Student: The target is the regulatory protein zeste from the crab Portunus trituberculatus, possibly just one domain of it. The binder is a nanobody, and both chains are numbered straight through from their first residue.
Target sequence: MITEVLVELVKEHFDVLNDKSTKFYALNKKAQAWQEIAGKFCDSTGHLKTPLQLHKIWENIKASRLATLKRPAAVGPLE
Starting binder sequence: QVQLQESGGGLVQPGGSLRLSCAASGTFFSSSYLGWYRQAPGKERELVASIIGSSTTYYAESVEGRFTISRDNVKNTLYLQMNSLKPEDTAMYYCRDIRRNSWGQGTQVTVSS
Tutor: One caution: the structures and the shifts in binding alike are computed, and none has been measured.

Student: The first variant is T56->V + Y58->F + R96->K. In CDR2, T56 touches the target's E4, V5 and E8, while Y58 packs against I2, T45 and H47 and hydrogen-bonds to H47 and the backbone of T45. In CDR3, R96 packs against D43 and forms a salt bridge with it. Is the predicted binding tighter, looser or the same?
Tutor: About the same, by prediction, so the starting design remains the current lead. V56 keeps all three contacts and K96 keeps the salt bridge, but F58 loses H47 and both hydrogen bonds. Phenylalanine has no hydroxyl, so a polar loss may be offsetting small gains elsewhere, such as I98 reaching the target's K40.

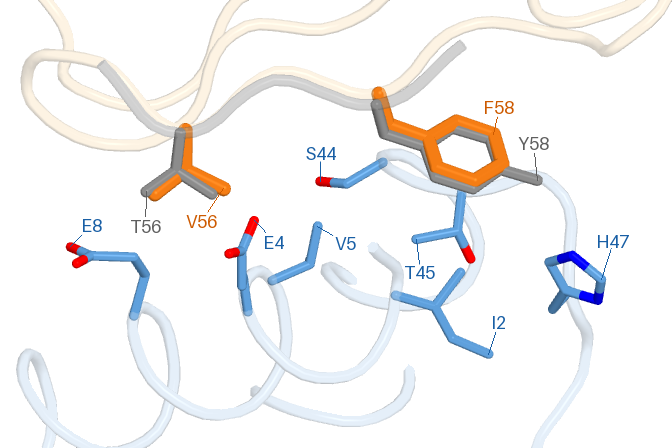
Y58->F and T56->V near the target's E4, V5, T45 and H47; old side chains are gray, new ones orange and target residues blue. Here and below, any dashes link polar atoms that lie close in one sampled model; only those that persist from model to model count as bonds in the text.

Student: Next is I52->L + R99->K. I52, in CDR2, packs on the target's V5, E8 and S44. R99, in CDR3, pairs with E12 but sits close to K40, which is also positive. If I'm deciding whether to order this variant, is it predicted to bind better or worse than the current lead?
Tutor: Better, with a large predicted gain, so both edits carry forward. L52 now touches L9 along with E8 and S44, and K99 keeps the salt bridge to E12. Greasy contact with L9 plausibly helps, though the two edits can't be separated.

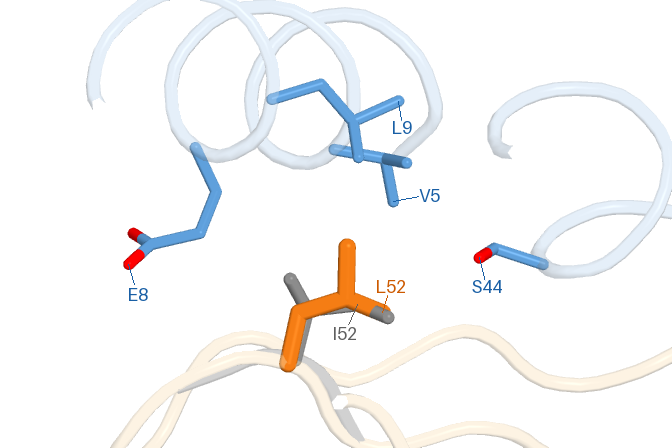
I52->L beside the target's V5, E8, L9 and S44.

Student: On that new lead, take G53->S + T56->V + R96->K. G53 only grazes the target's E8, T56 packs on E4 and V5, and R96 both packs on and salt-bridges D43. True or false: this variant is predicted to bind less tightly than the current lead?
Tutor: False; it is predicted to bind more tightly, and all three edits are kept. V56 regains E8, L52 trades S44 for V5, I98 picks up K40, and K96 holds its salt bridge. The nonpolar valine may suit V5. Still, T56->V + R96->K gave no net gain alongside Y58->F earlier, so the credit can't be assigned.

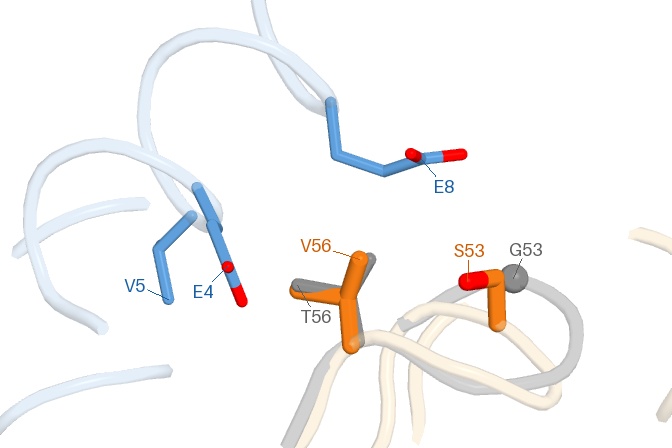
T56->V and G53->S facing the target's E4, V5 and E8.

Student: Now Y33->D + S50->F + I98->L. Y33, in CDR1, packs on the target's L9, E12 and K40 and hydrogen-bonds to E12. S50 hydrogen-bonds to the backbone of S44, and I98 packs on K40, D43 and S44. Is this tolerated without a predicted loss of affinity?
Tutor: No, a large loss is predicted, and the lead stands. The modelled complex is too uncertain to read new contacts from. One likely problem is D33, which puts a negative charge near E12.

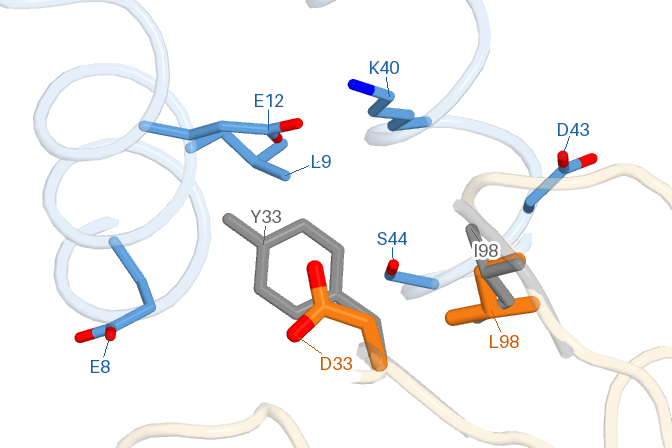
Y33->D and I98->L laid onto the earlier pose, near the target's L9, E12, K40 and D43.

Student: What about S50->A + V56->A + K96->M? S50 holds the backbone of the target's S44, V56 covers E4, V5 and E8, and K96 pairs with D43. Is predicted binding increased, decreased or unchanged?
Tutor: Decreased, and by a lot in the prediction; none of the edits is kept. No dependable pose emerges. Methionine is uncharged, so it cannot replace the salt bridge to D43, and alanine at 50 has no hydroxyl. Either could contribute.

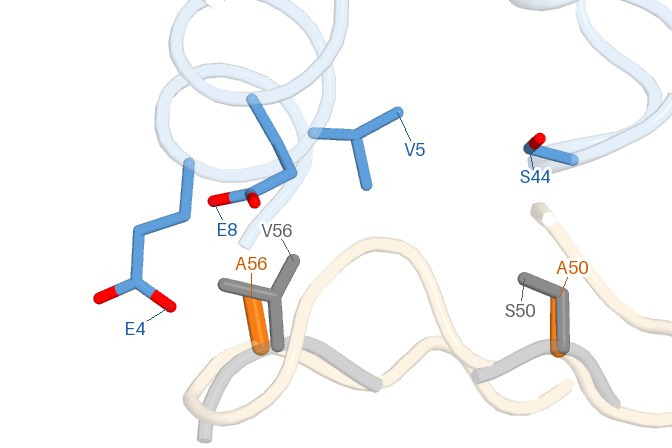
V56->A and S50->A laid onto the earlier pose, near the target's E4, V5, E8 and S44.

Student: Then S50->T + S53->R + K96->F, with S50 on the target's S44, S53 just brushing E8, and K96 bridging to D43. By prediction, is it affinity-enhancing, affinity-reducing or neutral?
Tutor: Affinity-reducing, strongly so by prediction, and the lead is unchanged. The new interface can't be placed reliably. Threonine keeps a hydroxyl, so the clearer suspect is phenylalanine, which gives up the positive charge facing D43.

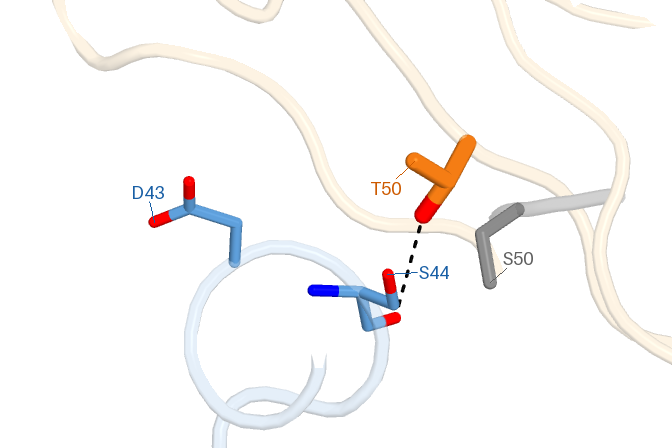
S50->T beside the target's D43 and S44.

Student: Give a verdict on S50->D + T57->S + I98->V. S50 contacts the target's S44, T57 lightly meets M1, and I98 packs on K40, D43 and S44. Is it predicted to be tighter, looser or the same?
Tutor: Looser, with a steep predicted drop, so the lead holds. The contacts can't be resolved with any confidence. Aspartate brings a negative charge to a site where a small neutral residue sat, which may hurt, but valine's smaller side chain is a possible cause too.

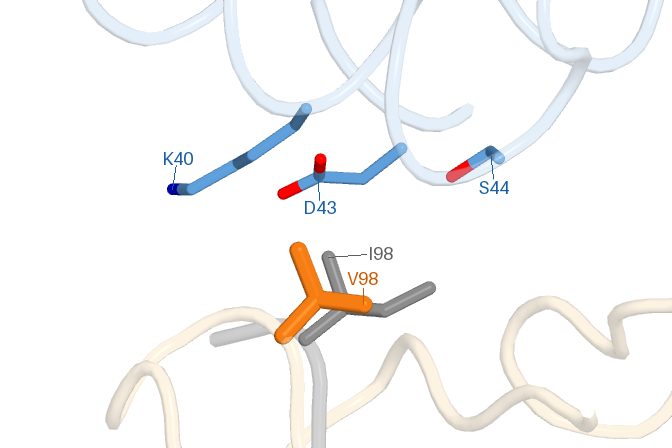
I98->V laid onto the earlier pose, near the target's K40, D43 and S44.

Student: Would you expect S50->A + L52->I + Y58->W to be better or worse than the current lead? S50 holds S44 of the target, L52 packs on V5, E8 and L9, and Y58 packs on I2 and T45 and hydrogen-bonds to H47.
Tutor: Worse, by a wide predicted margin; nothing carries forward. The model settles on no clear arrangement. Tryptophan keeps an aromatic ring but is bulkier and lacks tyrosine's hydroxyl, and A50 lacks serine's, so lost polar contacts are a reasonable guess.

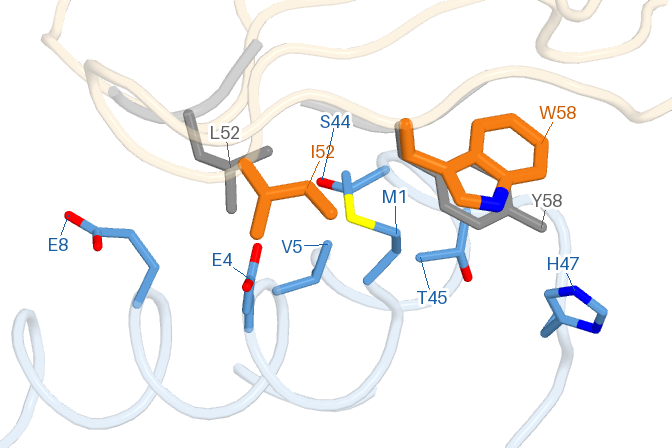
Y58->W and L52->I laid onto the earlier pose, near the target's I2, V5, E8, T45 and H47.

Student: True or false: Y33->K + S55->N is predicted to bind less tightly than the current lead? Y33 packs on the target's L9, E12 and K40 and hydrogen-bonds to E12; S55 has only slight contact with E4.
Tutor: True, and the predicted loss is large, so Y33 and S55 stay. The new contacts are too uncertain to list. Lysine's charge could suit E12, but it sits near the positive K40 and lacks the aromatic ring.

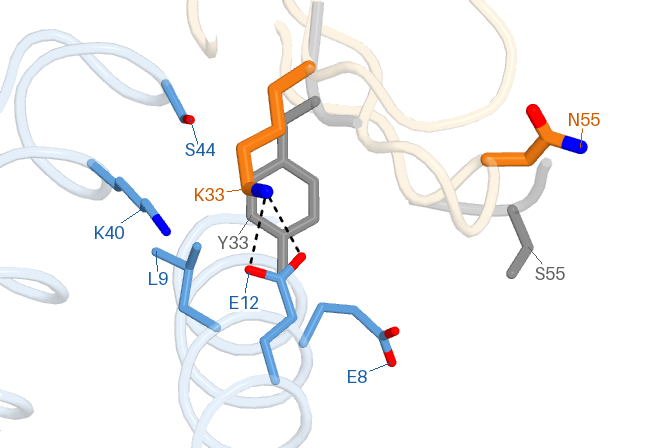
Y33->K and S55->N near the target's L9, E12 and K40.

Student: Is Y33->R + V56->Y tolerated, by prediction? The same tyrosine goes, and V56 has been packing on the target's E4, V5 and E8.
Tutor: No, affinity is predicted to fall sharply, and the lead remains. Again there is no trustworthy pose. Arginine shares lysine's drawbacks at 33, and tyrosine is much larger than the valine it replaces at 56. The contacts don't say which matters more.

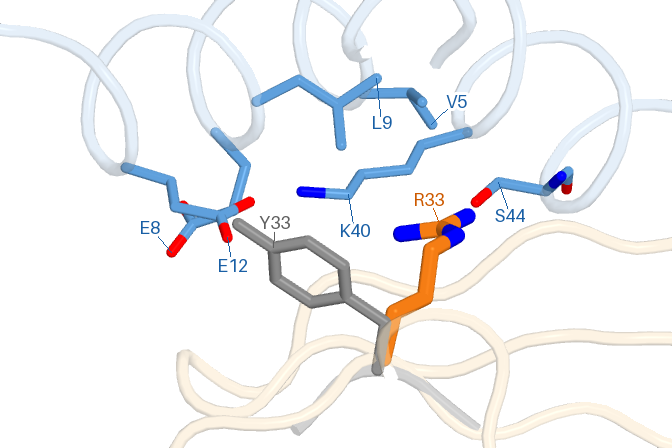
Y33->R laid onto the earlier pose, near the target's L9, E12 and K40.

Student: L52->I + S53->G puts back two residues of the starting design. L52 packs on the target's V5, E8 and L9, while S53 has marginal contact with E8. Is predicted binding increased, decreased or unchanged?
Tutor: Decreased, and the predicted fall is large; L52 and S53 are retained. This time the interface can be read: I52 touches E8 and S44 but loses V5 and L9, while G53 still only skims E8. Lost nonpolar contact is the likeliest reason, though G53 may contribute.

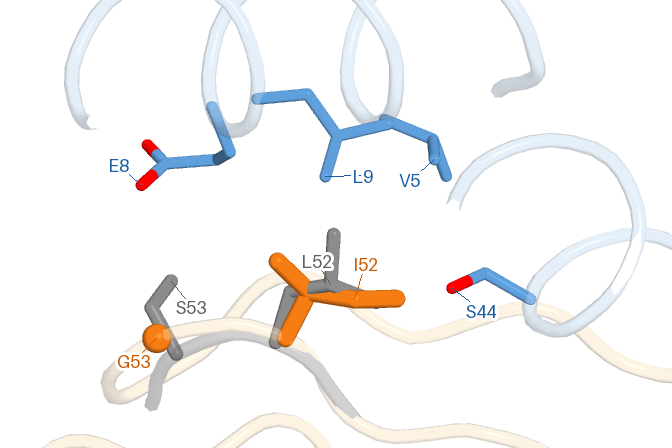
L52->I and S53->G near the target's V5, E8, L9 and S44.

Student: How would you classify the predicted effect of S53->Y + S55->M + I98->E? The two serines lie at the edge, by the target's E8 and E4, and I98 packs on K40, D43 and S44.
Tutor: Affinity-reducing, heavily so in the prediction, and the lead is untouched. The binding pose is left unclear. Glutamate swaps a greasy side chain for a negative charge near D43, a plausible clash of like charges, but two bulky edits came with it.

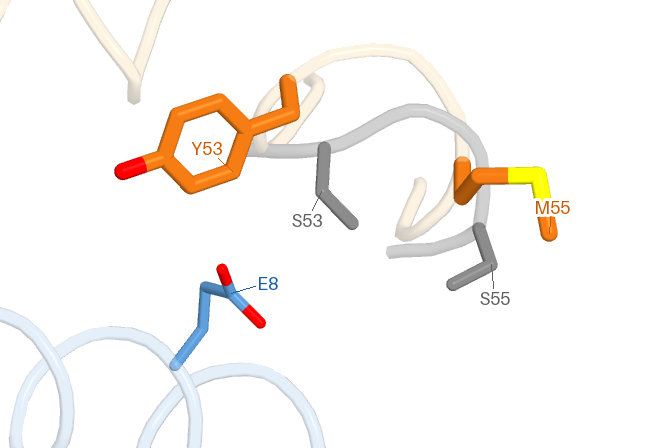
S53->Y and S55->M laid onto the earlier pose, near the target's E8.

Student: And S53->K + Y58->E, with S53 by the target's E8 and Y58 on I2, T45 and H47? Is the prediction tighter, looser or the same?
Tutor: Looser, far looser by prediction, so neither edit is adopted. New contacts can't be assigned. K53 might have been attracted to E8, yet that doesn't rescue the pair. E58 loses the aromatic ring that covers I2, a likely cost.

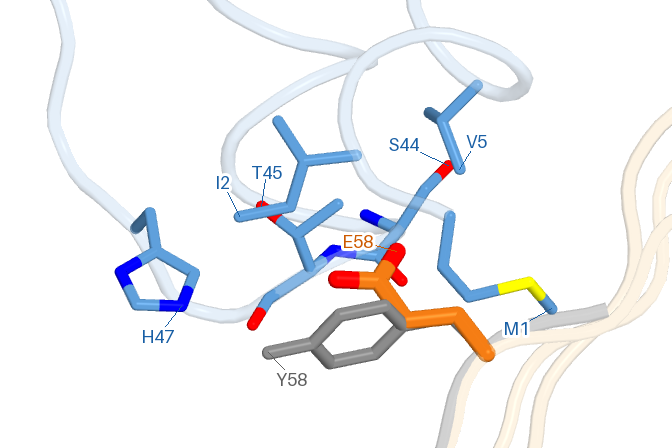
Y58->E laid onto the earlier pose, near the target's I2, T45 and H47.

Student: I'm weighing up S50->Y + I98->P. S50 bonds to the backbone of the target's S44, and I98 packs on K40, D43 and S44. Is it predicted to be better or worse than the current lead?
Tutor: Worse, with a big predicted drop; the lead keeps its place. The model can't fix the complex with confidence. Tyrosine has a hydroxyl too, but is far larger than serine, so crowding is possible. Proline's effect can't be told apart from it.

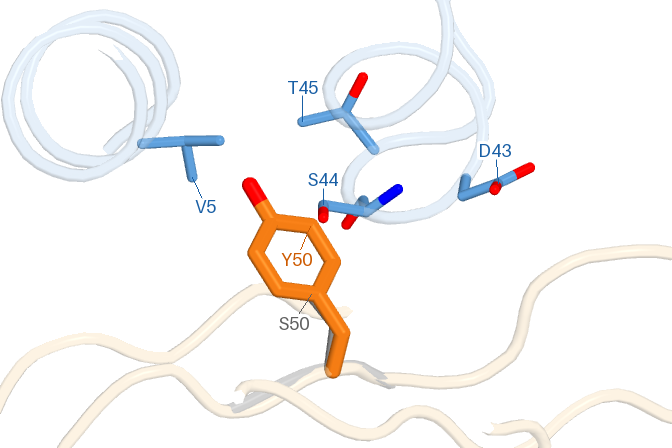
S50->Y laid onto the earlier pose, near the target's D43, S44 and T45.

Student: True or false: S53->R + Y58->E is predicted to bind less tightly than the current lead? S53 barely meets the target's E8, and Y58 has the contacts we've discussed.
Tutor: True, less tightly by a large predicted margin, and both edits are dropped. The pose is unreliable here as well. The result resembles the lysine version: a positive charge at 53 doesn't make up for whatever is lost, probably the ring at 58.

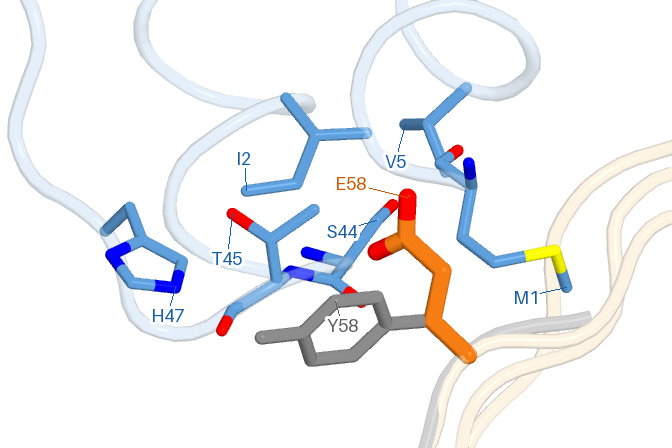
Y58->E laid onto the earlier pose, near the target's I2, T45 and H47.

Student: Is Y33->L + L52->G tolerated without a predicted loss? Y33 packs on the target's L9, E12 and K40 and bonds to E12; L52 packs on V5, E8 and L9.
Tutor: No, a severe loss is predicted, and the lead stays put. No firm contacts can be drawn. Leucine is greasy but cannot hydrogen-bond to E12, and glycine has no side chain to cover V5 and L9. Both probably cost something.

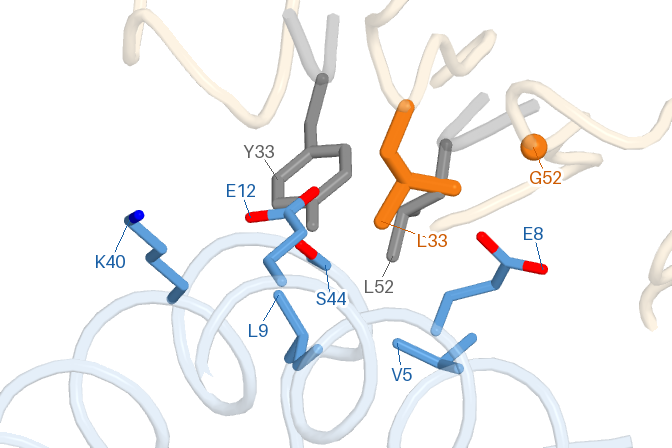
Y33->L and L52->G near the target's V5, L9, E12 and K40.

Student: Classify the predicted effect of S55->N + Y58->F + I98->G on binding: increased, decreased or unchanged. S55 sits by the target's E4, Y58 packs on I2 and T45 and bonds to H47, and I98 covers K40, D43 and S44.
Tutor: Decreased, with a large predicted effect, so the lead is kept. The contacts are indeterminate. Y58->F was part of a roughly neutral variant of the starting design, so I'd suspect I98->G, which removes a whole nonpolar side chain, but that isn't isolated.

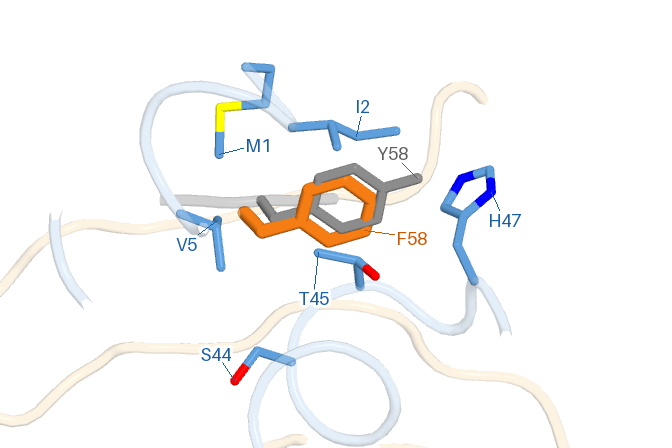
Y58->F near the target's I2, T45 and H47.

Student: K96->R + I98->G + K99->E changes three CDR3 positions. K96 pairs with the target's D43, I98 packs beside it, and K99 touches E12. Is the predicted effect enhancing, reducing or neutral?
Tutor: Affinity-reducing, by a wide predicted margin, and all three edits are rejected. Nothing definite can be read from the pose. R96 already worked in earlier designs, so suspicion falls on E99, which sets negative against negative at E12, and on the bare G98.

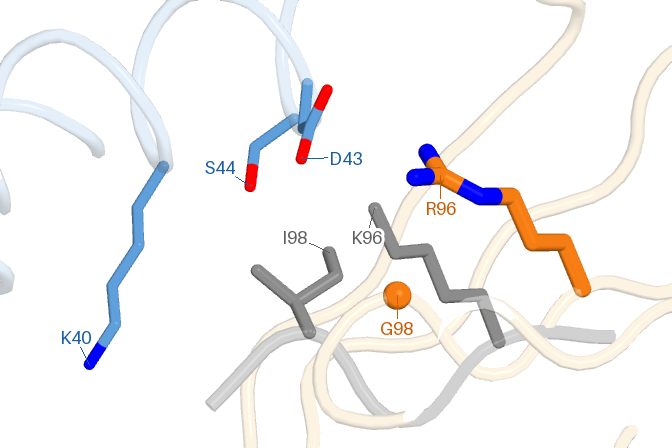
I98->G and K96->R near the target's K40, D43 and S44.

Student: S50->A + S53->L + Y58->F: S50 bonds to the backbone of the target's S44, S53 skirts E8, and Y58 bonds to H47. Is it predicted to be tighter, looser or the same?
Tutor: Looser, again with a large predicted loss, so the lead is unchanged. The pose is not dependable. A50 and F58 both lack the hydroxyls of the residues they replace, which may explain it, with L53's share unknown.

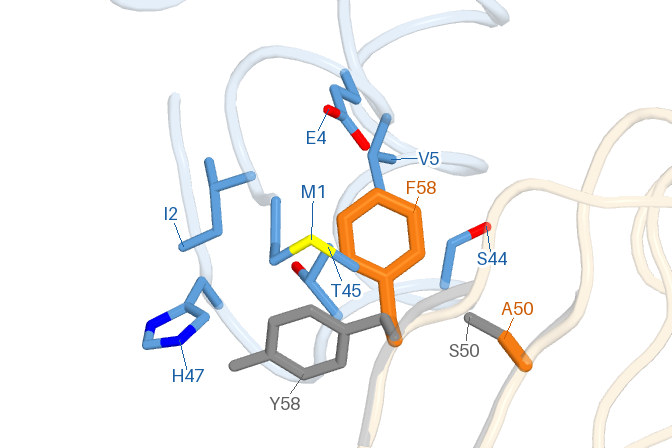
Y58->F and S50->A laid onto the earlier pose, near the target's I2, S44, T45 and H47.

Student: So which design finishes on top?
Tutor: The one carrying I52->L, G53->S, T56->V, R96->K and R99->K. It is predicted to bind far better than the start, from a modelled interface of only moderate confidence.
Final binder sequence: QVQLQESGGGLVQPGGSLRLSCAASGTFFSSSYLGWYRQAPGKERELVASILSSSVTYYAESVEGRFTISRDNVKNTLYLQMNSLKPEDTAMYYCKDIKRNSWGQGTQVTVSS

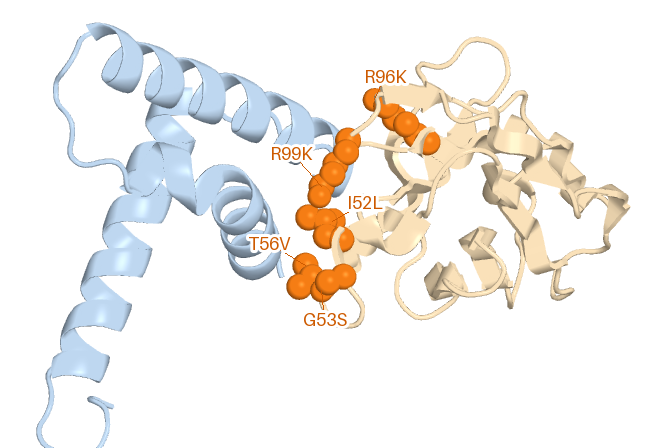
The whole final complex, with the target pale blue, the binder pale orange and the side chains that differ from the start as orange spheres.

Student: What does this target want from a binder?
Tutor: The predictions favor a greasy centre ringed by polar and charged contacts. At 52, leucine covers the target's V5, E8 and L9; isoleucine and glycine appear only in losing variants of the later lead. At 56, valine suits E4, V5 and E8, though threonine was workable. At 98, keep isoleucine: every replacement tried coincides with a predicted loss, always in company.

For charge, keep a positive residue at 96 facing D43, lysine or arginine, and lysine at 99 near E12. Avoid acidic or neutral replacements there, remembering that none was tested alone.

Y33 offers both a ring and a hydrogen bond to E12, and no substitute holds up in the predictions. S50 looks best left as a small serine against S44. Tyrosine is the safest choice at 58; phenylalanine was roughly neutral only in the first variant. Framework residues Y37, bonding to the backbone of D43, and L47, packing on S44, T45 and G46, were never varied, so keep them. At the edge, serine at 53 and 55 is the cautious choice: larger or charged replacements never came with a predicted gain, but their own effects remain unresolved.